# Mutational analysis of a nanobody designed against an HxlR family regulator

The target was an archaeal transcriptional regulator of the HxlR family.

Target sequence: MKESLIETTYSTEWSGIWQVLGCKWTFHILRFLAVQDAQFNQIQTAIDGLPASTLSTRLKALEEERIVSRTVEDSSPPTVEYSLTEKGTELAAIIEQIEELESRYA

Starting nanobody, numbered sequentially along the chain: QVQLVESGGGLVQAGGSLRLSCAASGSISSFWLMGWYRQAPGKQRDFLAVISYVGNTIYADSVKGRFTISRDNAKNTAYLQMNSLKVEDTAVYYCAALDRSRGNEKYWGQGTQVTVSS

Co-folded model of the target and the binder:
């Protein structure tokens, strides 16, 4: 059955990077985290026009997919820092190749 | 063997300008991000700017409007144009590059000193 083959080929529509690829903010967040680990406000300030609620939703989704890691830093008061996982670093590089491709056919 | 070589550092008076260059050895298409950081004595290395292969840029707030990053993919070189320099811009400036052909390894240059006098 055609539907069965499609489901087998992609395992699920909602697994892995497919859940997050439909959002332009994902590309910007991953690019910034590729150059530095950062707290929430640093990410928001670095990306012009990124609403706080959108960033919060995106970081949660990226963490759930093991693309971004969230850690508590030793400070007073304690702070939360975001970083790319190994998977996240590989995805960020793939995204840049997608943008490179688009630039060639612009 | 990947090498990044910074140049253009030196002594400049406050309000002046300086242009840093970072020449990268190796295949130009493999460096998907090139960027600049700086480190003042006793401080952590701070992000300044990054540019993607296709020209997308991100700047730290502290340098927005004063610094401009660019790259010449044909020469495998990134530039940092620094205008309206302040004494607090005094630091060692480092070039960095992310190379996707080598497992997304980050490479650092040896740094170039920038000193801004009042």
């Amino acid at each position: 059955m055609k539907e069965s083959l499609i489901e087998t080929t992609y395992s699920t529509e909602w697994s892995g990077i497919w859940q997050v690829l439909g959002c332009k903010w994902t590309f910007h967040i991953l690019r910034f985290l590729a150059v530095q680990d950062a707290q929430f406000n640093q990410i928001q300030t670095a990306i012009d026009g990124l609403p706080a609620s959108t960033l919060s939703t995106r970081l949660k989704a990226l963490e759930e997919e093991r693309i971004v890691s969230r850690t508590v830093e030793d400070s007073s008061p304690p702070t939360v820092e975001y970083s790319l996982t190994e998977k996240g670093t590989e995805l960020a590089a793939i995204i840049e190749q997608i943008e490179e491709l688009e630039s060639r056919y612009a | 063997q990947v090498q990044l070589v910074e140049s253009g550092g030196g002594l400049v008076q406050a309000g002046g300008s300086l242009r840093l260059s970072c020449a990268a050895s190796g295949s130009i298409s493999s460096f998907w991000l090139m960027g600049w950081y700086r480190q003042a004595p006793g401080k952590q290395r701070d992000f300044l700017a990054v540019i993607s292969y296709v020209g997308n840029t991100i700047y730290a707030d502290s340098v927005k409007g004063r610094f401009t990053i660019s790259r010449d993919n044909a020469k495998n070189t990134a530039y940092l144009q620094m205008n309206s320099l302040k004494v607090e811009d005094t630091a060692v400036y480092y070039c960095a590059a992310l190379d996707r052909s080598r497992g997304n390894e980050k490479y650092w240059g040896q740094g170039t000193q920038v000193t801004v006098s009042s």

All structures and outcomes were computed by structure prediction, and none was measured in a laboratory.

## Trial 1: N104M

Binder Asn104, in CDR3, packed against target Thr89. Its replacement by methionine was a predicted setback. The variant could not be placed reliably on the target, possibly because a longer side chain fitted poorly beside Thr89.

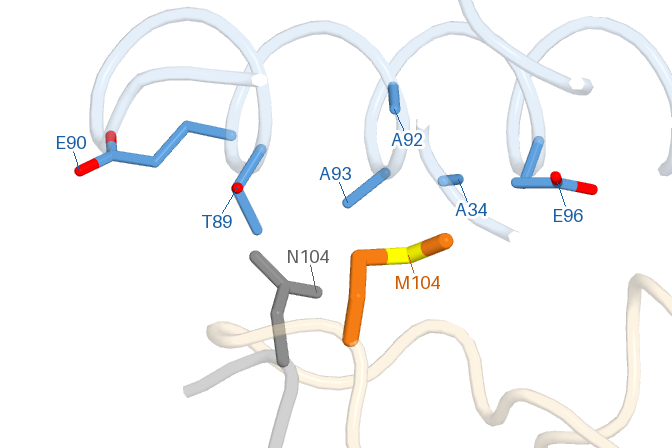
N104M near target Thr89 and Glu90, with the old side chain gray, the new one orange and target residues blue. The close-ups each come from a single predicted structure, whose polar contacts are dashed; the description keeps to bonds found in a majority of the models.

## Trial 2: W32F + L33Q + Y53F

In CDR1, Trp32 lay against target Ala34, Ala92, Ala93 and Glu96, and Leu33 against target Arg31. Tyr53, in CDR2, contacted target Glu100. Predicted binding decreased sharply with these mutations. No dependable binding mode emerged, and their effects could not be separated.

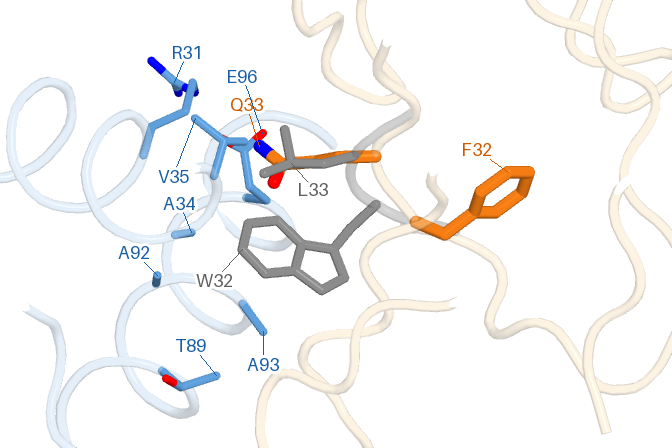
W32F and L33Q, overlaid on the earlier pose, near target Arg31, Ala34, Ala93 and Glu96.

## Trial 3: R100T

Arg100, in CDR3, rested against target Gln97. Threonine was expected to weaken the complex. Its placement was uncertain, but shortening the side chain and removing a positive charge near an acidic helix were plausible causes.

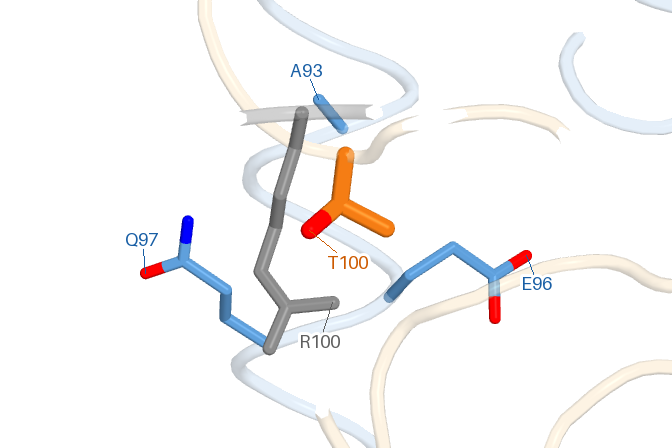
R100T beside target Ala93, Glu96 and Gln97.

## Trial 4: W32Y + S52N

Trp32 covered the target's alanine patch and Glu96, while Ser52, in CDR2, only grazed target Arg31 and Glu96. The predicted consequence for complex formation was a gain, and the pair entered the baseline.

Tyr32 retained the contacts with Ala93 and Glu96. Asn52 hydrogen-bonded to target Glu96 and Glu99, suggesting that its amide reached carboxylates that serine could not. Elsewhere, binder Phe47 gained a backbone hydrogen bond with target Gln36, and binder Asp61 met target Thr45.

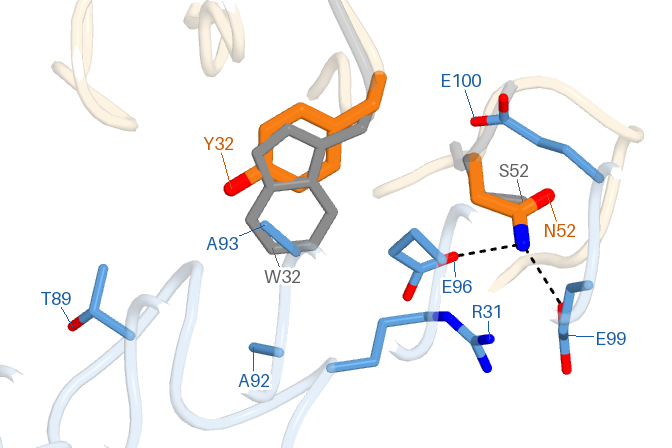
W32Y + S52N near target Arg31, Ala93, Glu96 and Glu99.

## Trial 5: Y32F + Y59W + N104D

Tyr32 contacted target Ala93 and Glu96, and Tyr59, in CDR2, brushed target Ala46. Asn104 packed against target Thr89 and hydrogen-bonded to its backbone. The combination was a large predicted setback and gave no reliable pose. The lost hydroxyl, the bulkier ring or the added negative charge could each have contributed.

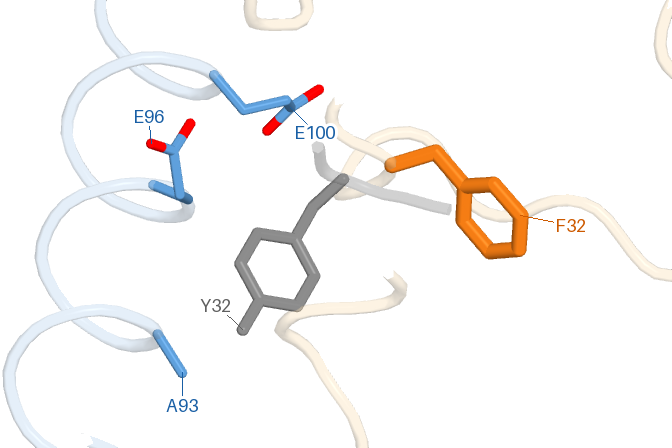
Y32F beside target Ala93, Glu96 and Glu100.

## Trial 6: L33Q

Leu33, which lay against target Arg31, was now changed alone. Modelled binding decreased greatly, and the nanobody had no well-defined placement. Polar glutamine probably substituted poorly for leucine's nonpolar packing, which may also have accounted for trial 2.

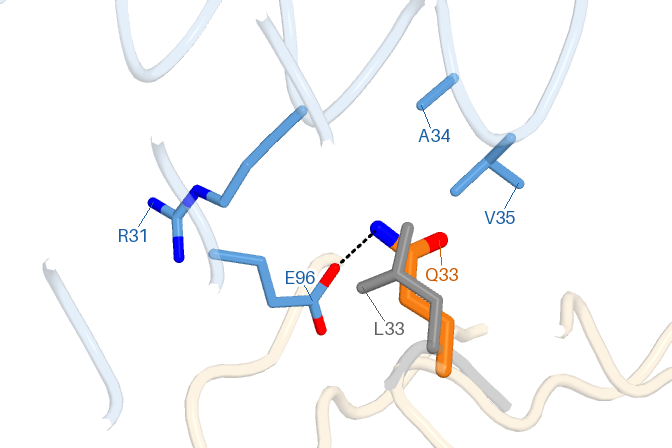
L33Q among target Arg31, Ala34, Val35 and Glu96.

## Trial 7: Y53R + N56E + G103P

In CDR2, Tyr53 contacted target Glu100 and Asn56 hydrogen-bonded to target Glu99. Gly103, in CDR3, made no consistent contact. The mutations were expected to strengthen the complex and were carried forward.

Arg53 formed a salt bridge with Glu100, Glu56 formed one with target Arg31, and Pro103 packed against target Thr89 and Glu90. Charge pairing and a stiffer loop may have outweighed the costs: Glu56 lay near the like-charged Glu99, and binder Asn52 lost its bond to that residue.

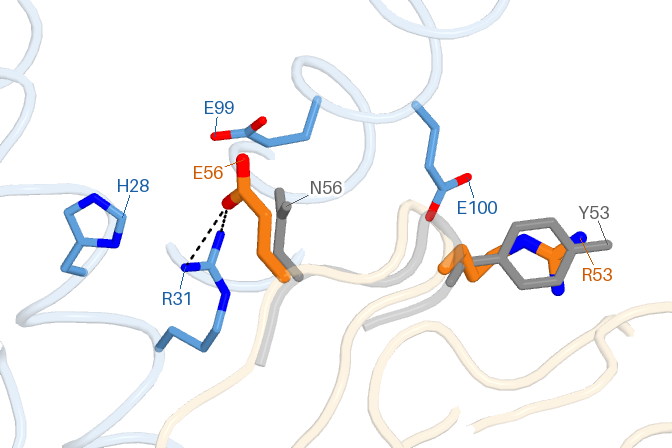
Y53R and N56E near target Arg31, Glu99 and Glu100.

## Trial 8: Y32P + N52D

Tyr32 rested on target Ala93 and Glu96, and Asn52 hydrogen-bonded to Glu96. The computed consequence was a large loss in complex formation, with no credible pose. Proline may have distorted CDR1, while aspartate would have exchanged a hydrogen-bond donor for a negative charge facing Glu96.

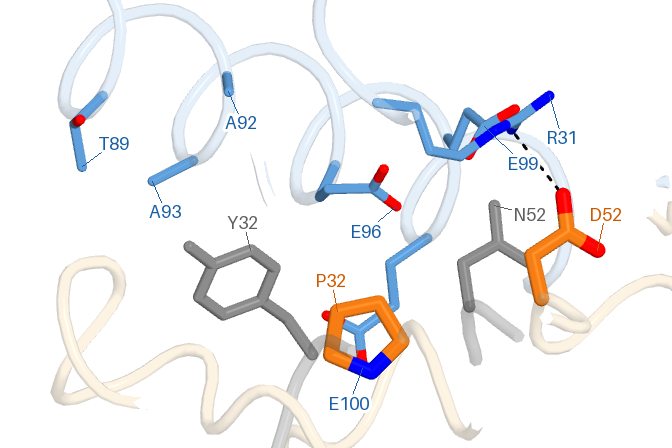
Y32P + N52D near target Ala93, Glu96 and Glu99.

## Trial 9: V50I + N52A

Val50, in CDR2, packed against target Val35, and Asn52 bonded to target Glu96. The pair was a major predicted setback. Ile50 still contacted Val35, but Ala52 could not form the hydrogen bond, and binder Glu56 merely packed against target Arg31 without its salt bridge. These polar losses were a likely cause, although crowding by isoleucine was not excluded.

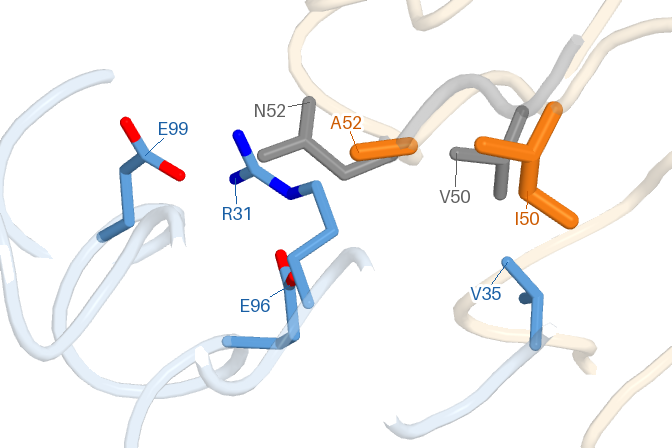
V50I + N52A near target Arg31, Val35 and Glu96.

## Trial 10: K106V

Lys106, in CDR3, lightly touched target Ala34 and Val35. Predicted binding fell steeply with valine, which made no persistent target contact. So small a change in contacts did not explain the size of the effect.

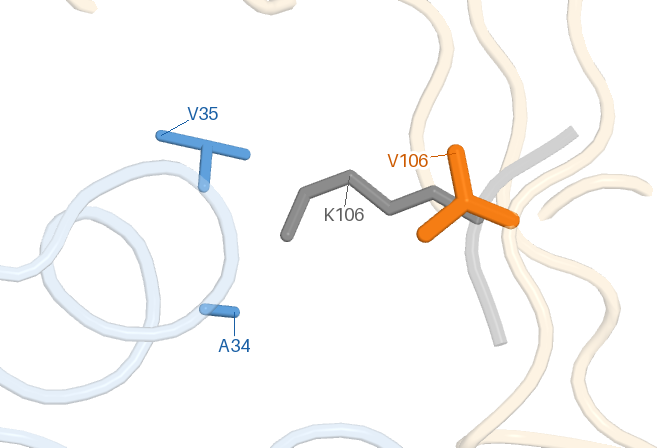
K106V near target Ala34 and Val35.

## Trial 11: Y32L + K106Y

Tyr32 lay against target Ala93 and Glu96, and Lys106 skimmed target Ala34 and Val35. The mutations were expected to weaken the complex severely. The pose was unresolved, but losing either the aromatic ring at 32 or the flexible, charged lysine could have been responsible.

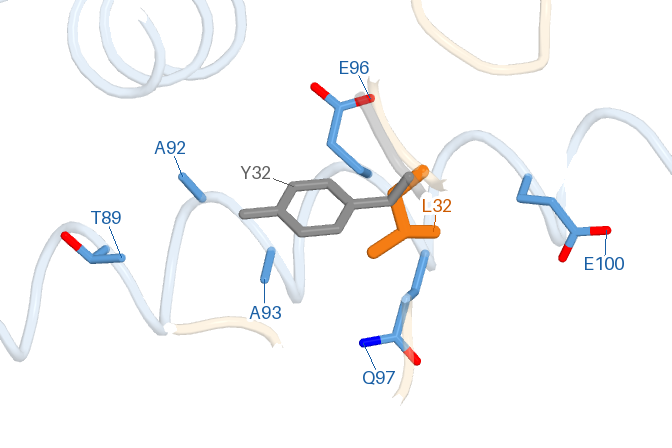
Y32L near target Ala92, Ala93 and Glu96.

## Trial 12: I28T + F31I

Neither Ile28 nor Phe31, both in CDR1, touched the target consistently. Their replacement brought a predicted gain in complex formation and was retained. The new residues also stayed clear of the target, and binder Ile58 lost its contact with target Ala46. The contacts offered no explanation, though an indirect effect on loop shape was possible.

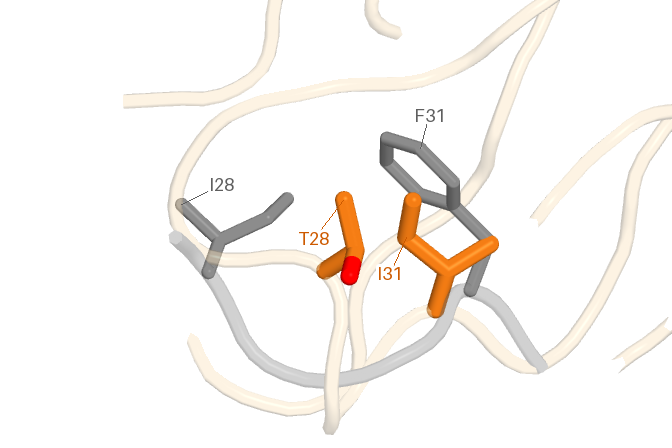
I28T + F31I, with no target residue close enough to be drawn.

## Trial 13: N104G

Asn104 packed against target Thr89. Glycine was a predicted improvement and joined the baseline. It made only slight contact with Thr89, while binder Val54 gained packing against target Glu99. Given the earlier methionine result, minimal bulk or backbone freedom probably mattered more here than side-chain contact.

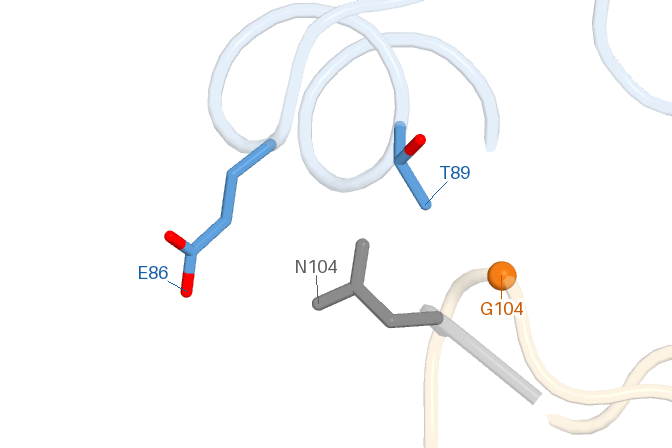
N104G near target Glu86 and Thr89.

## Trial 14: N52S + R100S

Asn52 hydrogen-bonded to target Glu96, while Arg100 contacted target Gln97 and formed a salt bridge with target Glu100. The computed change in binding was a decrease. Both serines only grazed the target, probably being too short to replace those interactions, and binder Glu56 lost its bridge to target Arg31. Gains between binder Arg53 and Glu100, and between binder Pro103 and target Glu90, evidently did not compensate.

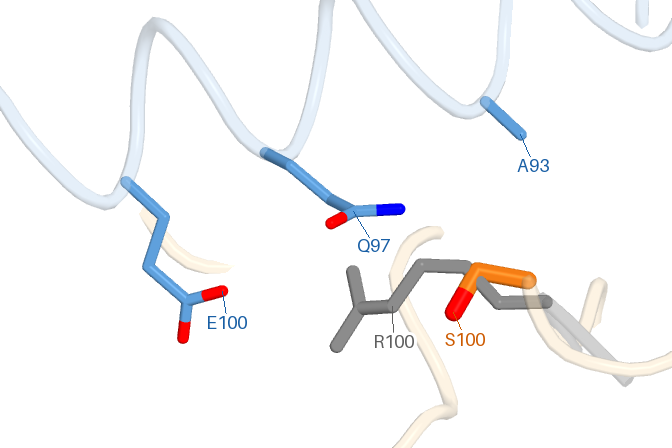
R100S near target Ala93, Gln97 and Glu100.

## Trial 15: Y32W + N52S + E56N

Tyr32 contacted target Ala93 and Glu96, Asn52 bonded to Glu96, and Glu56 formed salt bridges with target Lys24 and Arg31. Restoring the starting residues was expected to weaken the complex considerably.

Trp32 regained target Ala34 and Ala92, and Asn56 bonded to target Glu99. However, the salt bridges and the hydrogen bond from position 52 disappeared, suggesting that broader packing could not replace them.

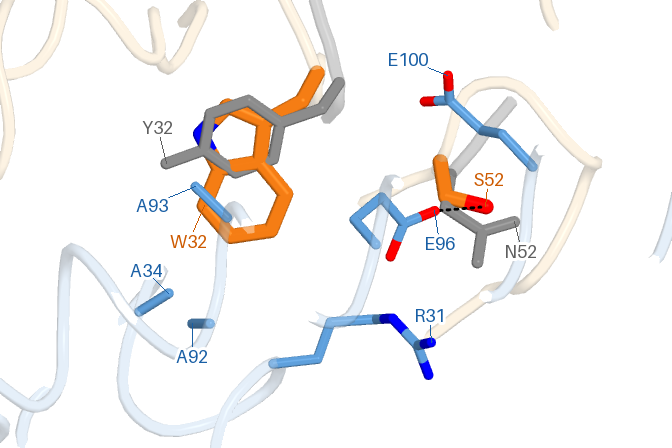
Y32W and N52S near target Ala34, Ala92, Ala93 and Glu96.

## Trial 16: L33I + I58L

Leu33 packed against target Arg31 and Glu96, and Ile58, in CDR2, against target Arg31, Phe32 and Ala46. Exchanging the isomers caused a large predicted loss in complex formation. Ile33 kept only Glu96, Leu58 kept only Phe32, and binder Val54 lost target Glu99. With both residues withdrawn from Arg31, side-chain shape appeared to matter beyond hydrophobicity.

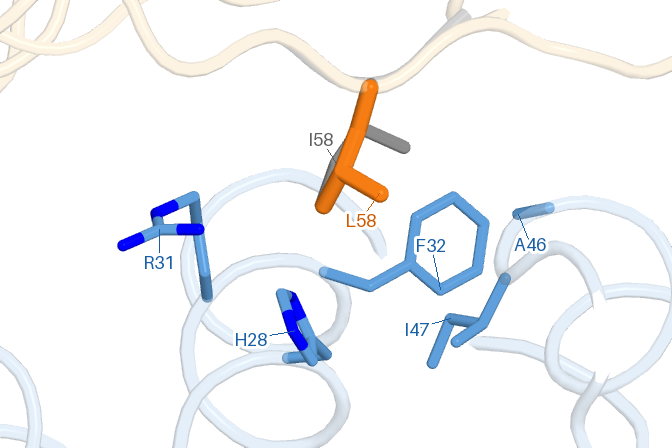
I58L near target Arg31, Phe32 and Ala46.

## Trial 17: Y32W + E56N

Tyr32 lay on target Ala93 and Glu96, and Glu56 paired with target Lys24 and Arg31. Reverting them while keeping Asn52 was a large predicted setback.

Trp32 added target Ala92, and binder Asn52 and Asn56 both bonded to target Glu99, but the salt bridges were lost. N52S was therefore not required for a decline like that in trial 15. The missing charge at 56 was a plausible cause, although tryptophan's effect was not isolated.

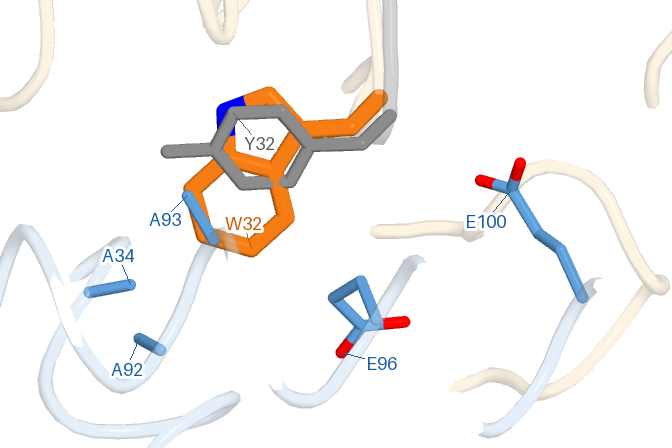
Y32W near target Ala92, Ala93 and Glu96.

## Trial 18: L98I

Leu98, in CDR3, made marginal contact with target Ala34. Predicted binding decreased with isoleucine, which brushed both Ala34 and target Val35. These contacts did not account for the result.

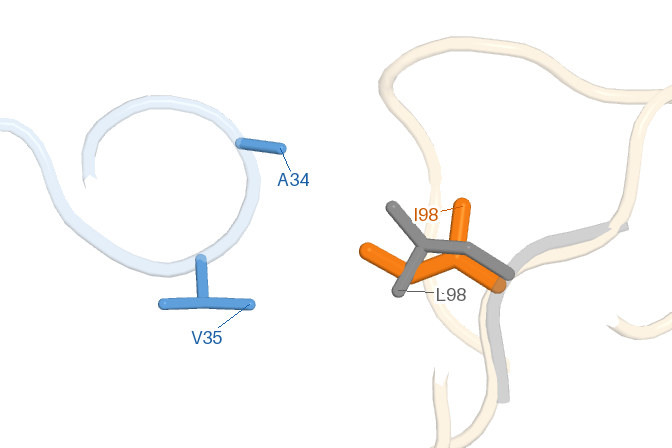
L98I beside target Ala34 and Val35.

## Final design and target preferences

The best design was the baseline set in trial 13, carrying I28T + F31I + W32Y + S52N + Y53R + N56E + G103P + N104G. Its interface was modelled confidently, and its predicted binding was far better than that of the starting nanobody.

Final sequence: QVQLVESGGGLVQAGGSLRLSCAASGSTSSIYLMGWYRQAPGKQRDFLAVINRVGETIYADSVKGRFTISRDNAKNTAYLQMNSLKVEDTAVYYCAALDRSRPGEKYWGQGTQVTVSS

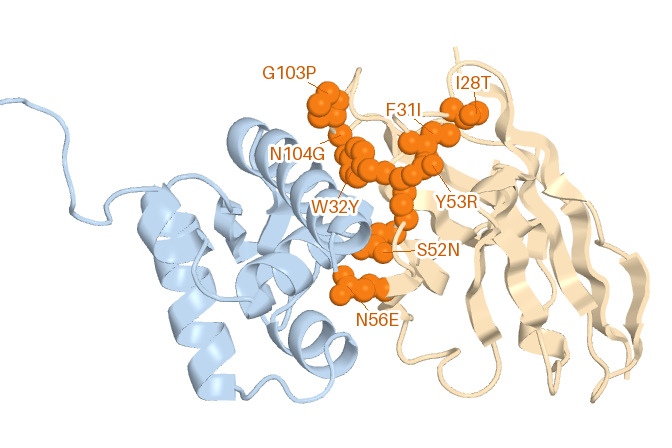
The final complex, with the target pale blue, the binder pale orange and side chains differing from the start as orange spheres.

Along the target's acidic helix, the predictions favored hydrogen-bond donors and positive charge: binder Asn52 at Glu96, and binder Arg53 and Arg100 near Glu100. Binder Tyr32 suited the surface of Ala93 and Glu96. Opposite target Lys24 and Arg31, they favored the negative charge of binder Glu56. Several of these preferences rested on combined mutations.

Nonpolar packing came from binder Leu33 and Ile58 around target Arg31, and from binder Val50 and the untested framework residues Tyr37 and Phe47 around target Val35. In CDR3, the predictions favored Pro103 followed by Gly104 beside target Thr89, and retention of Leu98 and Lys106. They disfavored glutamine at binder position 33, shorter side chains at 52 and 100, methionine at 104, and even conservative exchanges of leucine and isoleucine at the positions tested.